The target is a histidine kinase/HSP90-like ATPase domain-containing protein from an Acidimicrobiaceae bacterium.

Target sequence: MMSPPPTAAVPDEAVVVSVPADPAYFRVLRLTAAVVAGELLDVEAVEDAQIGVEEAASILLDAGPTGRVEAAFWCSNERLCVRLYSETGPVADAADDFRRTILSAVVDSVAIDHDAGATTVEFDKSA

Starting nanobody, numbered sequentially along the chain: EVQLVESGGGLVQPGGSLRLSCAASGRTLSDFIVAWFRQAPGQEREFVAGIIGLNGKTLYADSVRGRFTNSRDNSKNTLYLQMNSLRAEDTAVYYCAARELFGIRYSSGPEAFDYWGQGTLVTVSS

The two are predicted to dock like this:
Amino acid sequence: MMSPPPTAAVPDEAVVVSVPADPAYFRVLRLTAAVVAGELLDVEAVEDAQIGVEEAASILLDAGPTGRVEAAFWCSNERLCVRLYSETGPVADAADDFRRTILSAVVDSVAIDHDAGATTVEFDKSA
Amino acid sequence: EVQLVESGGGLVQPGGSLRLSCAASGRTLSDFIVAWFRQAPGQEREFVAGIIGLNGKTLYADSVRGRFTNSRDNSKNTLYLQMNSLRAEDTAVYYCAARELFGIRYSSGPEAFDYWGQGTLVTVSS
């Protein structure tokens, strides 16, 4: 059973998807990001957001998910907002973590939180 | 498949500069995240610098930020690492490595990279 994320910040208009915790399905997440961001972000920013989704999903997978990856995508304040969530073990805080380095290079802000056996990765991207 | 060949290593004095090259063949670097790793004797390989092939954004380890600069020449399918203000602790074998943009391995380290060059030795010594 997946515990809901602790924040109520996901708006009603968000596009929500649930995929198995398997890289074979990350393309669904990347395509959803592109669709939601379509008119808001230019081509380069959409590509950056898709790379961000891939790295964020990889962080969840490395943390040892026990359930599905739940994802929410919406636009707010002229930004694409993305939240990924899964029940996992603890997230490693390695100084040389390429995924975090890449994520920070392609998106505007990143928050990673692990609480009560679940991990949330959030980011946003402007044009 | 992509093949990576490093060159440009050598002996240099502290405070000096070197420029490393990573020539790629088989596939375009734009398909990859391409990175420099280094390994000193008895140490694990550590990330130094990288470039996202799709958009050209550069990445740097904190220990080299401001001293090292990644760049590329797409017409030559080649990545460059300009290393300035070199220090004794920069002494290592430097490797060029590439991983796919998508379909990322679950590792945070060198294990995420599928393609590696042979390495080029950089020695910083008086």

All structures and outcomes here are model predictions, not experimental findings.

What happens when the starting binder, the first template, changes from F to E at position 102?

Prediction: The replacement is strongly deleterious. In CDR3, F102 packs against target R30, Q50, I51 and E54, whereas the variant cannot be placed reliably. Exchanging a broad nonpolar ring for a negative charge near target E54 probably costs packing and adds repulsion.

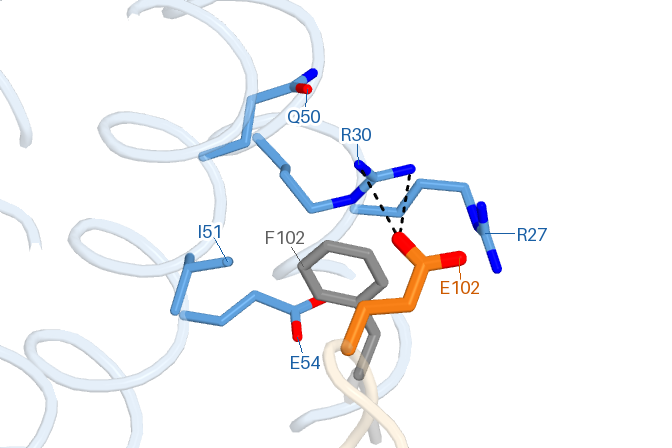
F to E at position 102 near target R30, Q50, I51 and E54, with the old side chain gray, the new one orange and target residues blue. Each close-up shows one of several predicted models, with close polar atoms joined by dashes; the text goes by what most predictions agree on, which may be fewer bonds.

What about L to A at position 59?

Prediction: This is neutral, and the template stays. In CDR2, L59 lies against target T101 and I102. Alanine still reaches T101, and binder A112 picks up target F98, suggesting that leucine's full length is dispensable here.

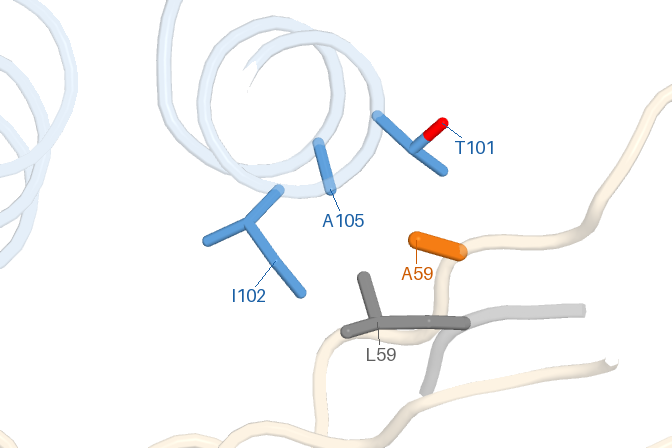
L to A at position 59, with target T101, I102 and A105.

How does the binder take L to S at position 59, Y to L at 106 and S to A at 108?

Prediction: The combination is harmful and is dropped. S59 loses target I102. In CDR3, L106 keeps target L61 but gives up the tyrosine's packing on P23 and backbone hydrogen bond to R99. Position 108 only grazes the target either way. Thinner packing may explain the decline.

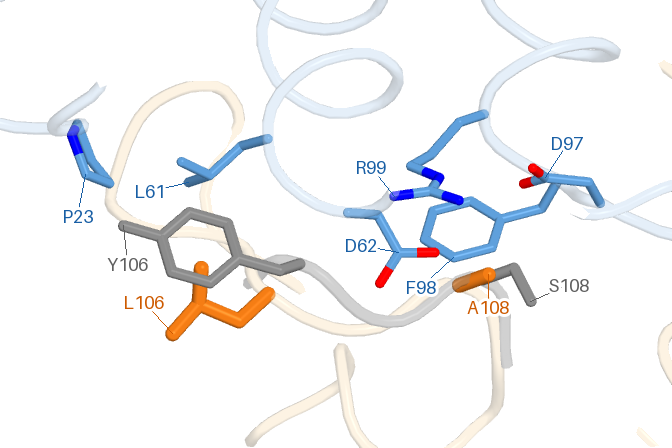
Y to L at position 106 and S to A at 108, with target P23, L61, F98 and R99.

What follows from L to I at position 59, L to R at 101 and F to R at 102?

Prediction: Together they are deleterious, so the template is unchanged. Binder R101 forms a salt bridge with target E47, but R102 trades the ring's packing for a position near the like-charged target R30. Binder I59 and I33 lose target I102, and binder N55 loses its hydrogen bond to D48. These losses apparently outweigh the new charge pair.

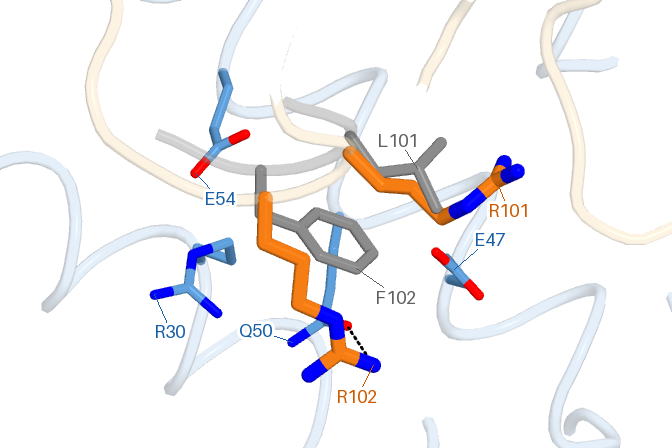
F to R at position 102 and L to R at 101, with target R30, E47, Q50 and E54.

How do L to W at position 54, G to Y at 103 and Y to F at 106 fare?

Prediction: They are very harmful and are discarded. In the template, CDR2's L54 rests on target E47, while the backbones of G103 and Y106 hydrogen-bond to target E54 and R99. The variant has no dependable binding mode. Added bulk could crowd the interface, though no replacement is tested alone.

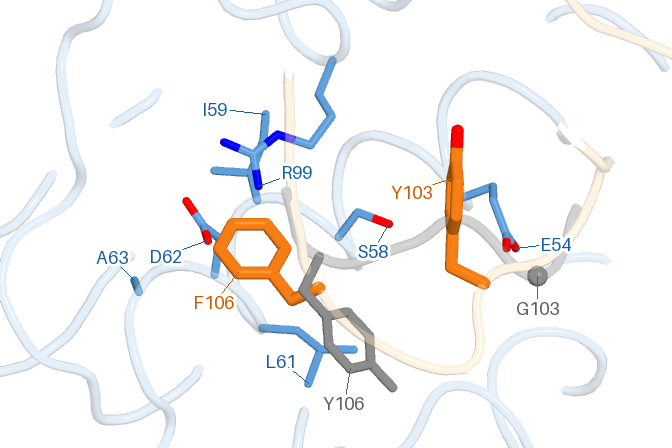
Y to F at position 106 and G to Y at 103, overlaid on the template's pose, with target E54, L61, D62 and R99.

What if CDR3 takes L to S at position 101, I to G at 104, G to P at 109 and P to L at 110?

Prediction: The set is harmless but no improvement, and is not kept. G104 gives up isoleucine's packing on target E54 and E55 and its backbone hydrogen bond to E54, so those contacts seem expendable. The other changed positions contribute little contact before or after.

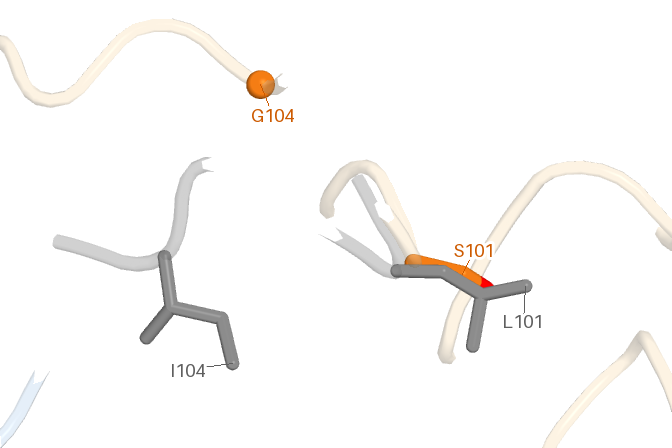
I to G at position 104 and L to S at 101, with no target residue close enough to draw.

What is the effect of L to R at position 54, L to I at 101 and I to P at 104?

Prediction: This variant is beneficial and becomes the template. R54 turns a nonpolar contact with target E47 into a salt bridge, and I101 packs on target I51, which leucine only brushed. Binder positions 103 and 104 lose their backbone bonds to target E54, but binder R105 now pairs with it, and Y106 hydrogen-bonds to target D22. Better matching of charge and nonpolar surface may share the credit.

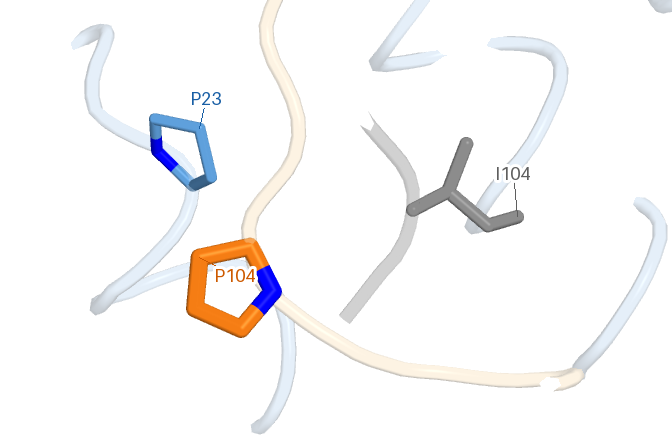
I to P at position 104, with target P23.

How does this template respond to L to R at position 59, I to V at 101, F to S at 102 and G to Y at 103?

Prediction: The effect is severely deleterious, and the template stands. No trustworthy pose emerges. Plausibly, arginine is ill suited to L59's largely nonpolar patch of target F98, T101 and I102, while smaller residues at 101 and 102 give up packing around target I51. Tyrosine at 103 may add crowding.

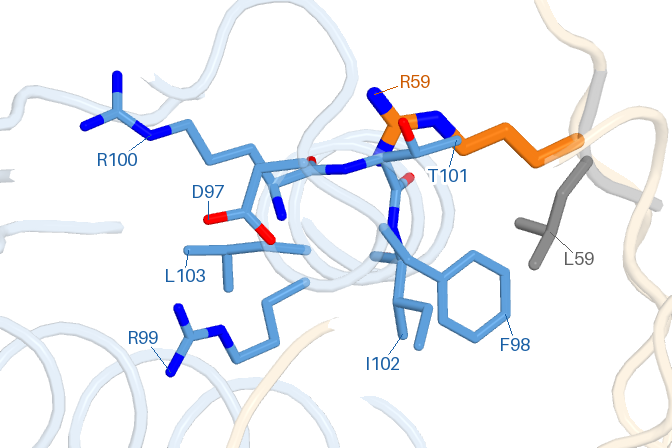
L to R at position 59, overlaid on the template's pose, with target F98, T101 and I102.

What does F to E at position 102 do in this background?

Prediction: It is harmful and is rejected. Glutamate forms a salt bridge with target R30 but loses the ring's packing on Q50, I51 and E54. Covering this surface seems to matter more than pairing with its positive charge.

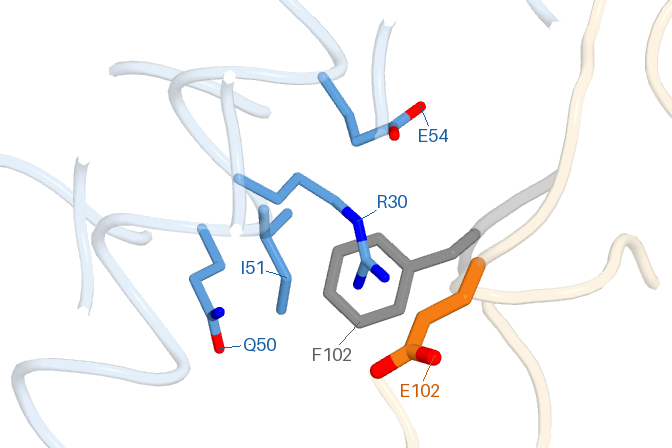
F to E at position 102, with target R30, Q50, I51 and E54.

What comes of R to E at position 99, F to L at 102, P to G at 104 and Y to R at 106?

Prediction: The group is deleterious and is set aside. Binder R99 paired with target E55; E99 pairs with target R99 instead, but sits near the like-charged E55. L102 no longer packs on target E54, R106 loses target D22 and P23, and G104 makes only glancing contact. Repulsion and reduced packing could both contribute.

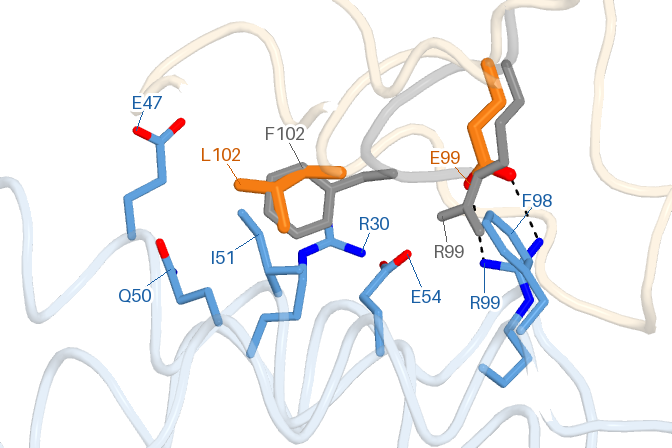
F to L at position 102 and R to E at 99, with target R30, I51, E54 and R99.

What about R to M at position 99, Y to R at 106, P to L at 110 and F to W at 113?

Prediction: These are helpful together and are carried forward. M99 exchanges the salt bridge with target E55 for packing on target F98, which W113 also contacts, as phenylalanine did. R106 again loses target D22 and P23, L110 makes no lasting contact, and binder S108 settles against target D62. Fuller nonpolar cover of F98 is a plausible source of the gain.

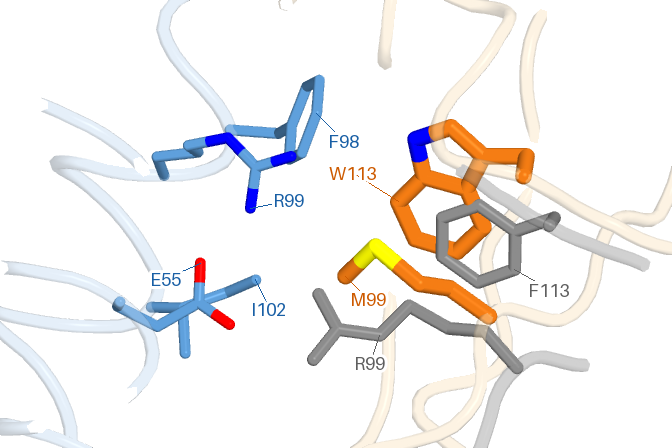
R to M at position 99 and F to W at 113, with target E55, F98, R99 and I102.

Does E to G at position 111 matter?

Prediction: The change is neutral, leaving the template as it is. Neither residue at this CDR3 position engages the target steadily. Binder G109 gains a backbone hydrogen bond to target D62, without evident benefit.

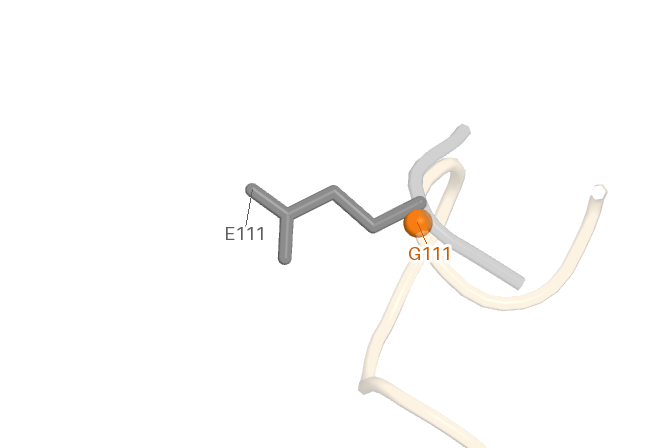
E to G at position 111, with no target residue close enough to draw.

What results from R to I at position 105, S to Y at 108 and G to K at 109?

Prediction: The variant is highly deleterious and is not adopted. I105 loses arginine's salt bridges to target E54 and E55, although binder R106 takes them over. Y108 leaves target D62 to pack on P23, F26, E54 and L61, while K109 hardly engages. The contacts do not readily explain so large a decline.

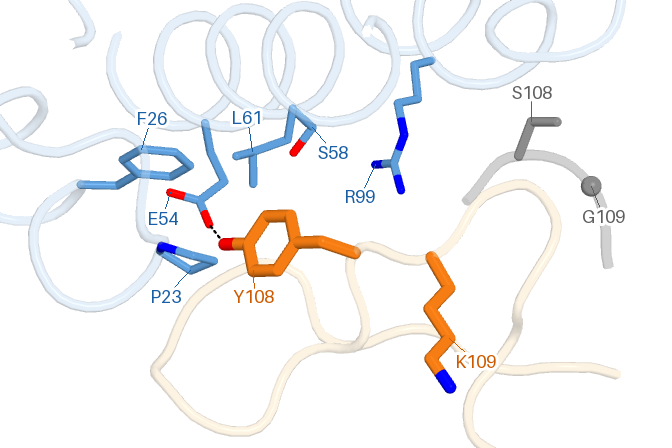
S to Y at position 108 and G to K at 109, with target P23, F26, E54 and L61.

What if L at position 110, E at 111 and A at 112 all become G, with W to F at 113?

Prediction: This is harmful, so the template remains. Positions 110 and 111 make little contact either way. F113 still meets target F98, but G112 loses alanine's packing there, and binder S108 loses its packing on target D62. A run of glycines may also leave CDR3 too flexible.

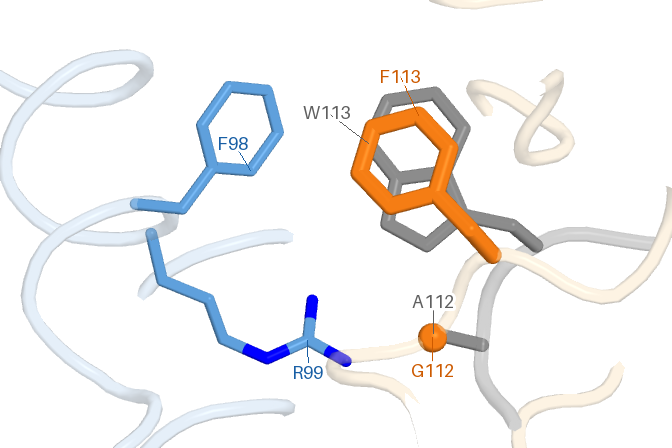
W to F at position 113 and A to G at 112, with target F98 and R99.

How does D to E at position 114 turn out?

Prediction: The replacement is beneficial and is kept. It lengthens an acidic side chain at the end of CDR3. Neither residue has a stable target contact, so the interface offers no explanation.

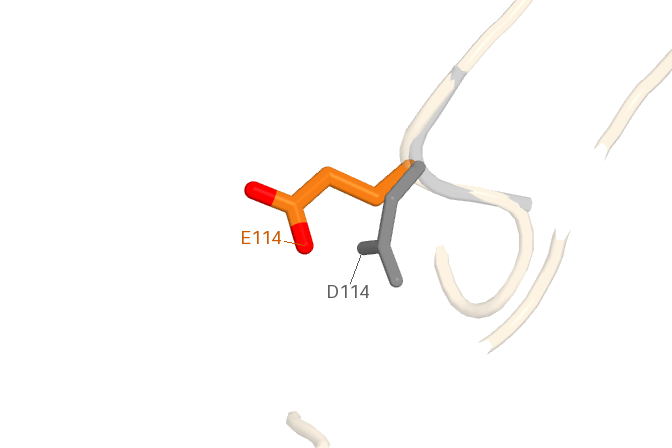
D to E at position 114, with no target residue close enough to draw.

The best design overall is predicted to be far better than the start, with a confidently modelled interface. It carries R54, M99, I101, P104, R106, L110, W113 and E114.

Final sequence: EVQLVESGGGLVQPGGSLRLSCAASGRTLSDFIVAWFRQAPGQEREFVAGIIGRNGKTLYADSVRGRFTNSRDNSKNTLYLQMNSLRAEDTAVYYCAAMEIFGPRRSSGLEAWEYWGQGTLVTVSS

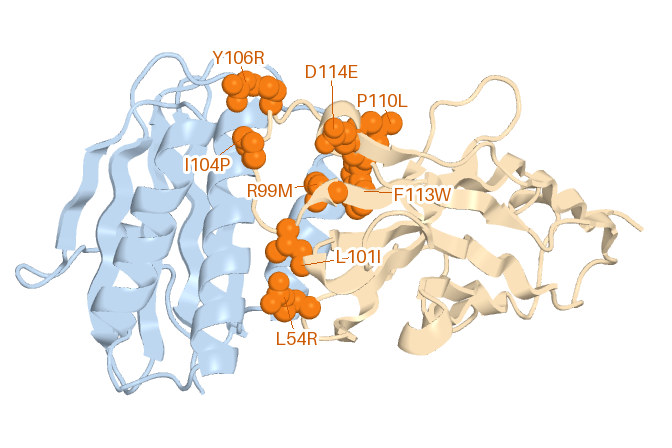
The final complex, with the target pale blue, the binder pale orange and side chains that differ from the start as orange spheres.

For this target, the predictions favor nonpolar packing flanked by positive charges. Binder F102 covers target R30, Q50, I51 and E54, with binder I101 alongside on I51. Binder F47, M99 and W113 surround target F98, while I33 and L59 meet target I102, though alanine is tolerated at 59. Along the acidic surface, binder R54 pairs with target E47, K57 with D48 and R105 with E55, and binder N55 hydrogen-bonds to D48.

The clearest thing to avoid is replacing the ring at 102 with glutamate. With less certainty, because they came in groups, the predictions also disfavor other replacements at 102, tyrosine at 103, an acid at 99, the loss of R105 and a glycine run at 110 to 112.